# Shaping a nanobody against 4-hydroxybenzoyl-CoA thioesterase

The target is bacterial 4-hydroxybenzoyl-CoA thioesterase.

Target sequence: MARSITMQQRIEFGDCDPAGIVWFPNYHRWLDAASRNYFIKCGLPPWRQTVVERGIVGTPIVSCNASFVCTASYDDVLTIETCIKEWRRKSFVQRHSVSRTTPGGDVQLVMRADEIRVFAMNDGERLRAIEVPADYIELCS

Starting nanobody, numbered sequentially along the chain: QLQLVESGGGLVQAGGSMRLSCAASRNIGYYLMGWHRQAPGKQRELVAKISGEVIDYADSVKGRFTISRDNTKNTVYLQMNSLKVEDTAVYYCAALNTLTGERYWGQGTQVTVSS

Structure prediction before any mutation:
């Protein structure tokens, strides 16, 4: 329903743990990159510019729910599909589906995560969530 | 202040093709650019938009219309193929400044599709 943006990620030797599979925090590093890539591909300016123009510093995570379905290892190429699952007044849910293609050509789900994020503003004392800008919803839907 | 000037409209027979152009007065790299149309007695509706690497079309024009842009010429195009009488409308170029949220409209260009 929402627009979907894909990003590919090759798994390197150093992304794996001693068992030879992805050390799980690296999935979250890649998902954060995918979250940023989503906004860039939709045409939002970089956060360095939005902070100057509108005071928006980025989209910190408030909550994340992840399910790990199967393992992956170095030399696998992951396809990360990202969309906005839901817009709320002061937050949004960004969904990531991470898959790989098996040698037989089947698409295999590796992990899925729903991230609850906010557009954040620094008011001089702390970061605070703001109402989601209507023009950003237009750009990213 | 961004200025938008549409051109390329006119009369065309059904099944024909036409290309609209929208010249912008400055760099459009940080703008969501789009084409809207307003048929007689109807509300203005989105036809196509382009921002970053993302392009969207109204369902009624998918497969027939193509939006593109040339940032070196600060120009956005709408290629309209397989035109139908229902495509008759005033077509407006629109821009949204993604840095500031400001929106701008051109003056419109008439497209008339005759049967």
């Amino acid at each position: 329903m929402a627009r979907s943006i894909t990003m590919q990620q090759r798994i390197e030797f150093g992304d794996c743990d001693p068992a030879g599979i992805v050390w799980f925090p690296n999935y979250h590093r890649w998902l954060d990159a995918a979250s940023r890539n989503y906004f860039i591909k939709c045409g939002l300016p970089p956060w360095r510019q939005t902070v100057v123009e509108r005071g928006i510093v980025g989209t910190p995570i408030v909550s994340c729910n992840a399910s790990f379905v199967c393992t992956a290892s170095y030399d696998d190429v992951l396809t990360i599909e990202t969309c906005i699952k839901e817009w709320r007044r002061k937050s949004f849910v960004q969904r990531h589906s991470v898959s790989r293609t098996t040698p037989g050509g089947d698409v295999q789900l590796v992990m899925r995560a729903d991230e609850i994020r906010v557009f954040a503003m620094n008011d001089g004392e702390r970061l605070r969530a703001i109402e989601v800008p209507a023009d950003y919803i237009e750009l990213c839907s | 202040q961004l200025q938008l000037v549409e051109s390329g409209g006119g009369l065309v027979q059904a099944g024909g093709s036409m290309r609209l152009s929208c010249a912008a007065s400055r760099n459009i790299g940080y703008y969501l650019m789009g084409w809207h149309r307003q048929a007689p007695g109807k509300q203005r509706e989105l036809v196509a938009k382009i921002s970053g690497e993302v392009i969207d079309y109204a369902d009624s024009v998918k497969g027939r219309f193509t939006i593109s842009r040339d940032n070196t010429k600060n120009t956005v195009y709408l290629q309209m193929n397989s035109l139908k009488v229902e495509d008759t409308a005033v077509y407006y170029c629109a821009a949204l400044n993604t840095l500031t949220g400001e929106r701008y409209w051109g003056q419109g260009t008439q497209v008339t599709v005759s049967s």

However plausible they seem, the structures and binding effects described here are computed predictions, not measurements.

## The CDR2 side of the interface

Q: The first substitution is S51G, in the binder's CDR2. The starting design cannot be placed reliably on the target, so what Ser51 touches is unknown. Is S51G predicted to make this binder stickier?

A: Yes, it is predicted to be stickier, and it becomes the running best. Gly51 lies in light contact with the target's Lys41, Cys42, Gly43 and Leu139. Glycine has no side chain to offer, so the gain probably comes from making room, or from letting the loop bend in a way that serine resists.

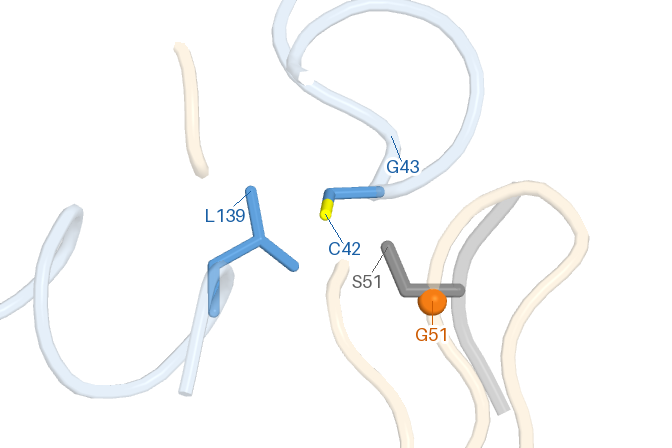
S51G beside target Cys42, Gly43 and Leu139, with the old side chain in gray, the new residue in orange and the target's residues in blue. Throughout, dashed lines are the polar contacts of just the one model drawn; a bond that most other predictions lack is treated as absent in the text.

Q: Binder Lys49, also in CDR2, hydrogen-bonds to the backbone of target Glu138 and sits near the like charge of target Arg3. Going by the predictions, would ordering K49R give me a better binder than I have now?

A: No, a far worse one is predicted, and Lys49 stays. The variant has no dependable placement on the target, so there are no new contacts to inspect. Arginine keeps the positive charge, which suggests that shape matters here: its broad guanidinium group may not fit where lysine's compact amine meets the backbone.

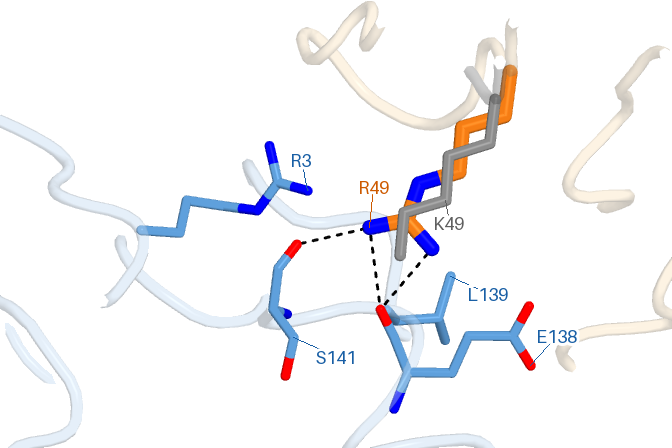
K49R with target Arg3, Glu138, Leu139 and Ser141.

## Along the CDR3 loop

Q: In CDR3, binder Thr98 rests against the target's Pro45 and Leu139. In terms of predicted binding, is T98N an improvement or a regression over the running best?

A: A large regression, so the substitution is dropped. No convincing complex emerges with Asn98. Both target partners are nonpolar, and trading threonine's branched, methyl-bearing side chain for a polar amide probably spoils the fit against them.

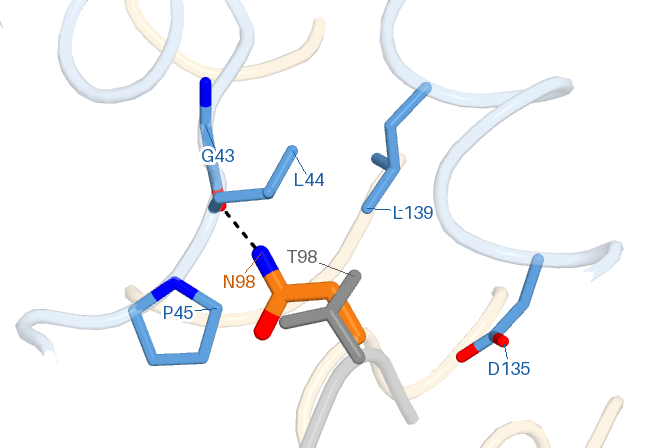
T98N among target Gly43, Leu44, Pro45, Asp135 and Leu139.

Q: Binder Gly101 only grazes the target's Arg54 and Asp135. Would the G101S variant be expected to bind less well than the running best?

A: No; better binding is predicted, and G101S is carried forward with S51G. Ser101 hydrogen-bonds to target Arg54 and Asp135, while in CDR2 the backbone of binder Gly52 gains a hydrogen bond to the backbone of target Cys42. A hydroxyl can both accept and donate hydrogen bonds, which likely suits a spot flanked by opposite charges.

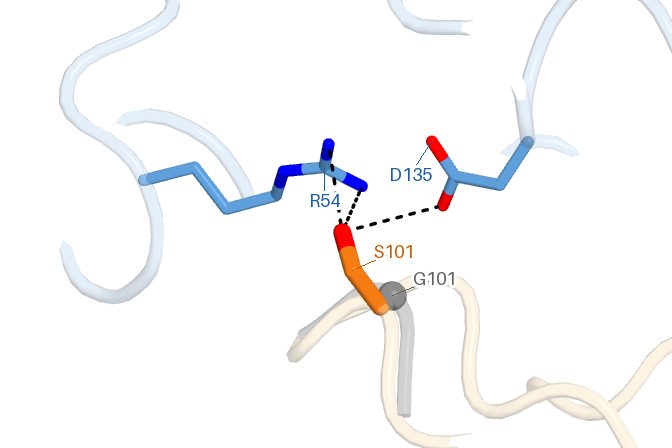
G101S with target Arg54 and Asp135.

Q: Binder Leu99 lies against the target's Pro45 and Glu53. Is the L99S variant predicted to be a stronger binder than the running best?

A: No, it is predicted to be much weaker, and Leu99 is retained. With serine here, the binder's position on the target becomes uncertain. Leucine can cover the proline ring and the carbon stem of the glutamate, whereas serine is probably too short and too polar to do so.

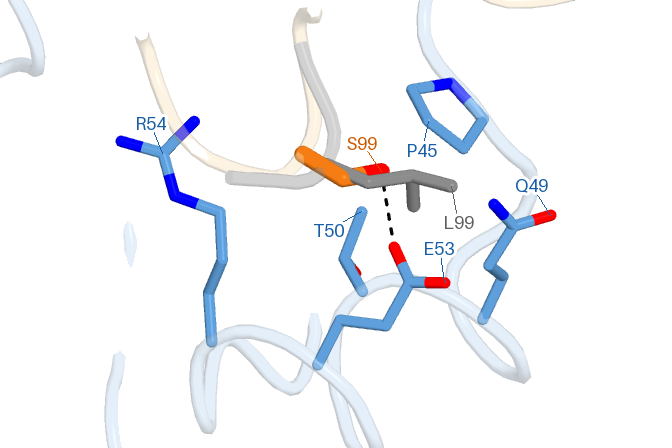
L99S near target Pro45, Gln49, Thr50, Glu53 and Arg54.

## Polar contacts and their neighbours

Q: In CDR2, binder Asp56 forms a salt bridge with target Arg3. Does D56L make the modelled binder stickier to the target?

A: No, it is predicted to be about equally sticky, so the running best keeps Asp56. Leu56 merely brushes target Arg3 and Ser141. The salt bridge disappears at no evident cost, suggesting that it contributes little, as is often true of charge pairs that water can reach.

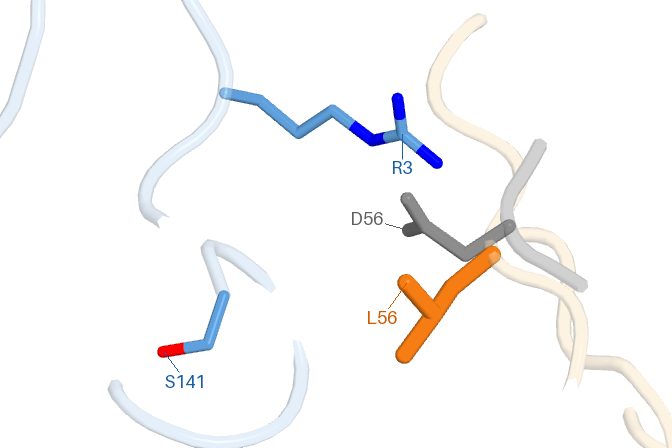
D56L with target Arg3 and Ser141.

Q: The hydroxyl-bearing Ser101 of the binder hydrogen-bonds to target Arg54 and Asp135. Would ordering S101T be expected to give me a better binder than I have now?

A: No, a worse binder is expected, and Ser101 stays. Thr101 makes only glancing contact with those residues, and binder Lys49 loses a hydrogen bond to the backbone of target Ser141. Threonine still has a hydroxyl, but its extra methyl group may keep that hydroxyl from pointing toward its partners.

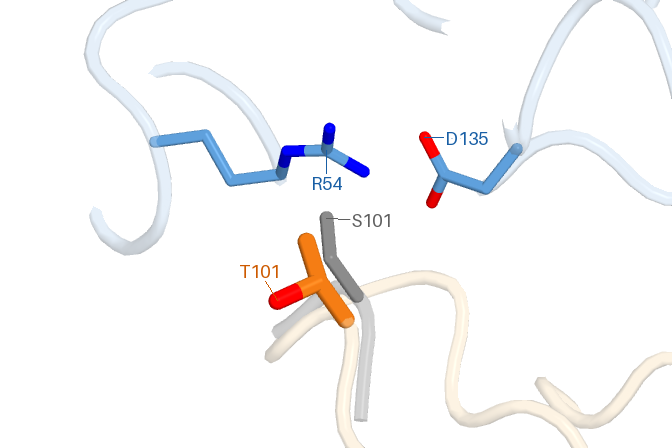
S101T with target Arg54 and Asp135.

Q: Binder Leu96, in CDR3, leans on target Asp135. In terms of computed binding, is L96Y an improvement or a regression over the running best?

A: A severe regression, so Leu96 remains. The variant settles into no trustworthy arrangement with the target. One plausible reading is that the long, rigid tyrosine side chain cannot fit against the helix carrying Asp135, whatever hydrogen bond its hydroxyl might offer.

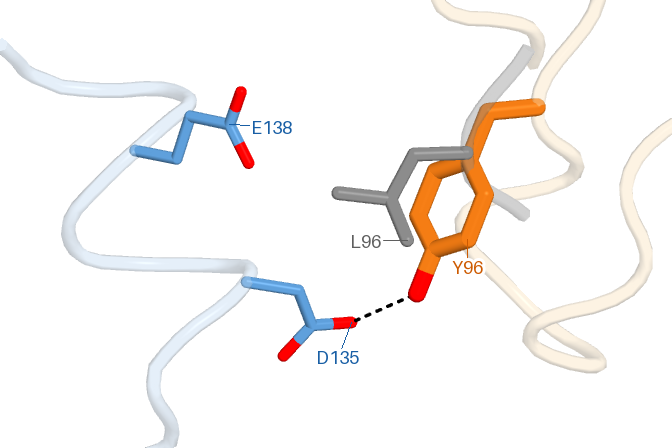
L96Y beside target Asp135 and Glu138.

Q: This step puts histidine in place of binder Ser101, the hydrogen-bonding partner of target Arg54 and Asp135. Would S101H be expected to bind less well than the running best?

A: Yes, much weaker binding is predicted, and the substitution is set aside. The binder can no longer be positioned with confidence. Histidine can also donate and accept hydrogen bonds, but its ring probably needs more room than this site allows, in keeping with the milder loss from threonine.

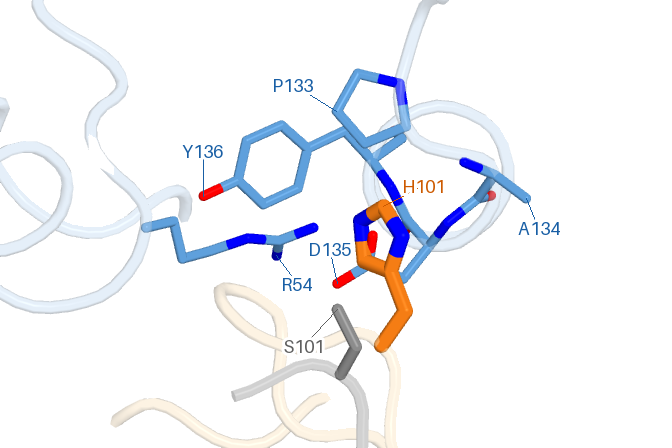
S101H laid onto the earlier design's pose, with target Arg54, Pro133, Ala134, Asp135 and Tyr136.

Q: Binder Gly51, in CDR2, skims the target's Lys41, Cys42, Gly43 and Leu139. Is the G51Y variant computed to be a stronger binder than the running best?

A: No, it is computed to be far weaker, so Gly51 is kept. No reliable complex is found, and the likely cause is that tyrosine crowds the target surface. Glycine outperforms both serine and tyrosine here, so its light contact may mark a close approach with no space left to fill.

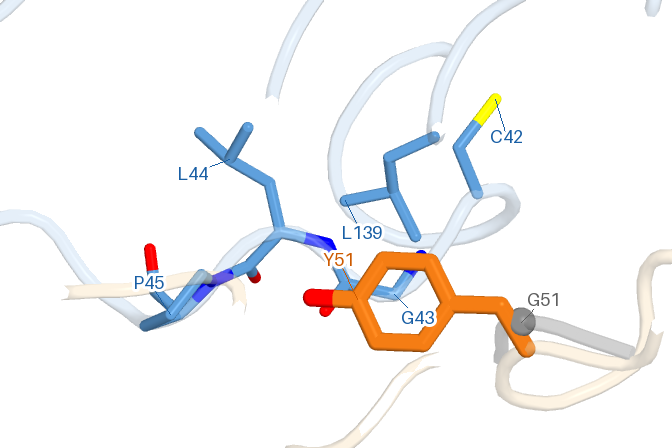
G51Y laid onto the earlier design's pose, with target Cys42, Gly43, Leu44, Pro45 and Leu139.

Q: Binder Ser101 hydrogen-bonds to the target's positive Arg54 and negative Asp135. Is S101D predicted to make the binder stickier?

A: No, it is predicted to be far less sticky, and serine stays. The variant lacks a well-defined binding position. Aspartate could in principle pair with Arg54, but it would also bring a negative charge up against Asp135. Taken together, the variants at this position suggest a need for a small, neutral, unbranched side chain that can hydrogen-bond.

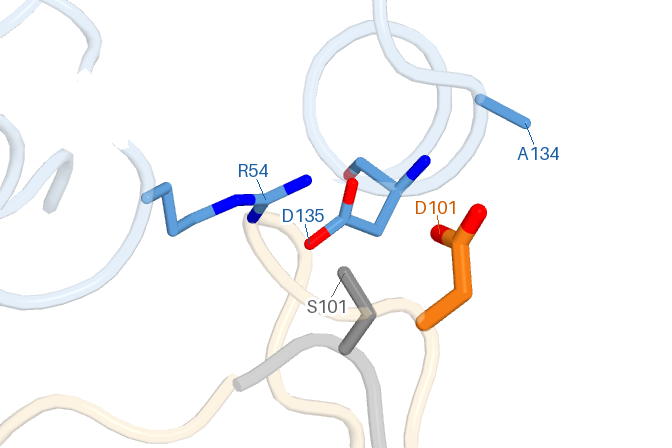
S101D laid onto the earlier design's pose, with target Arg54, Ala134 and Asp135.

## The nonpolar patch and the charges around it

Q: Binder Thr98 sits on target Pro45 and Leu139, and its backbone hydrogen-bonds to target Arg54. Would ordering T98I give me a better predicted binder than I have now?

A: Yes, a better binder is predicted, and T98I joins the running best. Ile98 preserves those contacts and also reaches target Tyr136. Isoleucine branches as threonine does but replaces the hydroxyl with a longer hydrocarbon arm. Together with the loss from asparagine, this suggests that the patch rewards nonpolar surface.

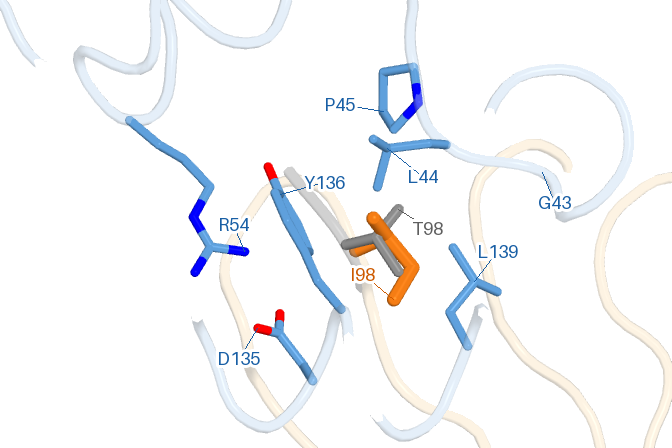
T98I among target Gly43, Leu44, Pro45, Arg54, Asp135, Tyr136 and Leu139.

Q: Binder Lys49 now hydrogen-bonds to the backbones of target Glu138 and Ser141, and it is still close to the positive charge of target Arg3. In terms of predicted binding, is K49N an improvement or a regression over the running best?

A: A large regression, and Lys49 is retained. The variant cannot be placed securely on the target. Asparagine removes the charge repulsion but is probably too short to reach the target's backbone. Since arginine also fares badly, lysine's combination of reach and a small charged tip appears to be what counts.

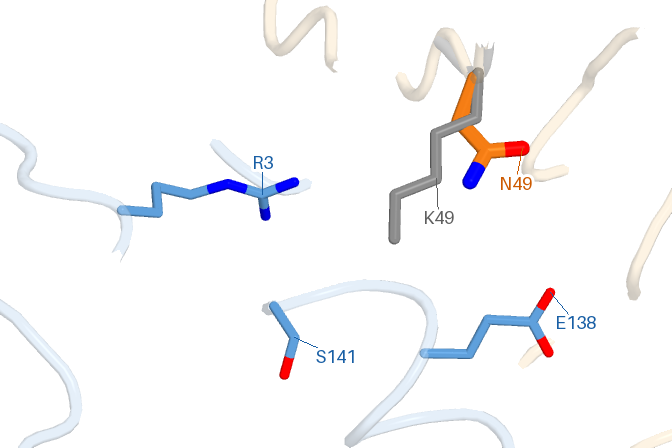
K49N laid onto the earlier design's pose, with target Arg3, Glu138 and Ser141.

Q: Binder Arg103, in CDR3, makes a salt bridge with target Glu138. Would R103N be expected to bind less well than the running best?

A: Yes, far weaker binding is predicted, so Arg103 stays. Asn103 has no consistent contact with the target. Binder Lys49 also loses its hydrogen bond to the backbone of target Ser141 and is no longer close to target Arg3. The salt bridge therefore seems to help seat the binder against the target's C-terminal end, with effects that extend to CDR2.

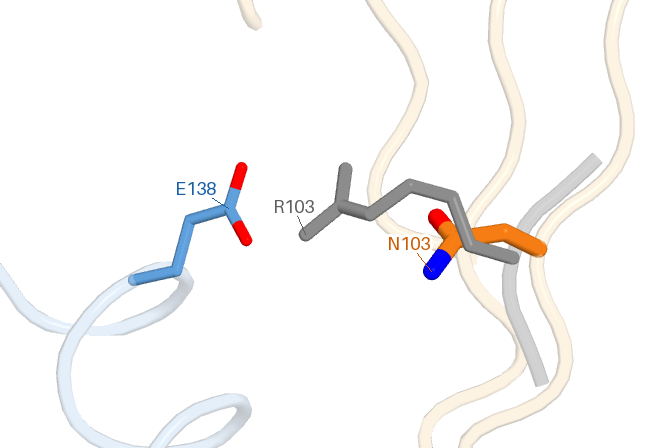
R103N with target Glu138.

Q: Binder Asp56, in CDR2, pairs with the opposite charge of target Arg3. Is the D56P variant predicted to be a stronger binder than the running best?

A: No, it is predicted to be weaker, and Asp56 is kept. Pro56 has only faint contact with target Arg3 and Ser141, and binder Lys49 no longer lies near Arg3. Leucine gives up the same salt bridge without penalty in an earlier step, so the cost more likely comes from proline itself, which restricts the backbone and lacks an amide hydrogen.

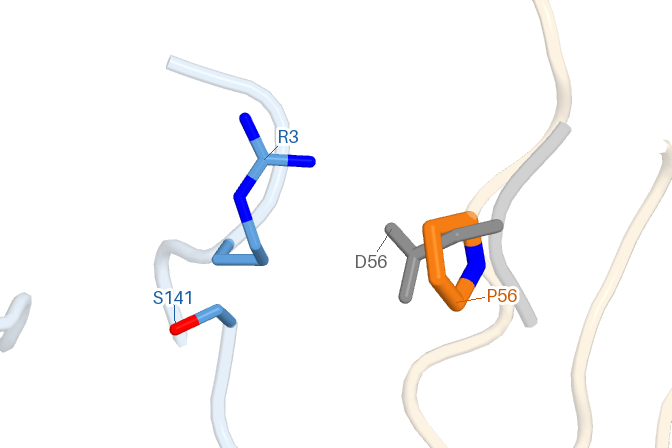
D56P with target Arg3 and Ser141.

## The whole interface

The best design overall carries S51G, T98I and G101S. It is predicted to bind far better than the starting nanobody, although confidence in its modelled interface is only moderate.

Final sequence: QLQLVESGGGLVQAGGSMRLSCAASRNIGYYLMGWHRQAPGKQRELVAKIGGEVIDYADSVKGRFTISRDNTKNTVYLQMNSLKVEDTAVYYCAALNILTSERYWGQGTQVTVSS

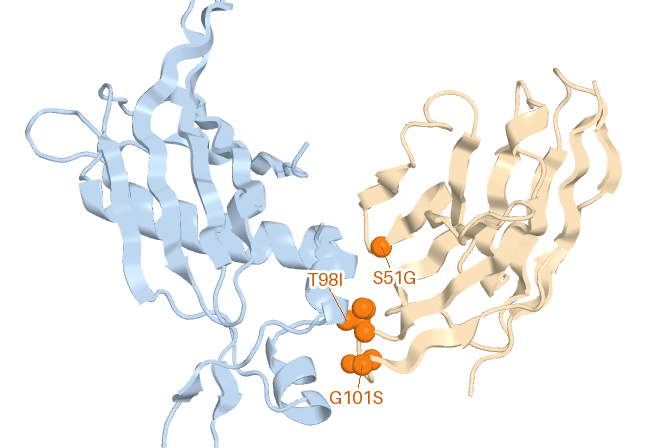
The whole final complex, with the target in pale blue, the binder in pale orange and the side chains that differ from the start as orange spheres.

The predictions favor a binder that covers the target's Pro45, Tyr136 and Leu139 with aliphatic side chains, supplied by Ile98 and Leu99 in CDR3. They also favor a medium-sized leucine at binder position 96 against target Asp135, and glycine at binder position 51, where CDR2 passes target Cys42 and Gly43.

The preferred polar contacts are specific. The modelled binder does best with a small, neutral Ser101 at target Arg54 and Asp135, a long, positive Arg103 for target Glu138, and Lys49 reaching the backbone of target Glu138 and Ser141. The salt bridge from binder Asp56 to target Arg3 appears dispensable.

Other modelled contacts are untested by substitution. Binder Tyr30 lies on target Pro45 and Pro46, binder Leu32 on target Glu138 and Leu139, and binder Val54 on target Arg3 and Cys42. The binder's Glu53 meets target Lys41 through packing, a salt bridge and a backbone hydrogen bond.

On the binder, the predictions argue against asparagine at 98 or serine at 99, bulky aromatic rings at 51 and 96, side chains larger than serine or negatively charged at 101, and proline at 56. They also disfavor shortening Lys49 or Arg103, and even the charge-preserving swap of Lys49 for arginine.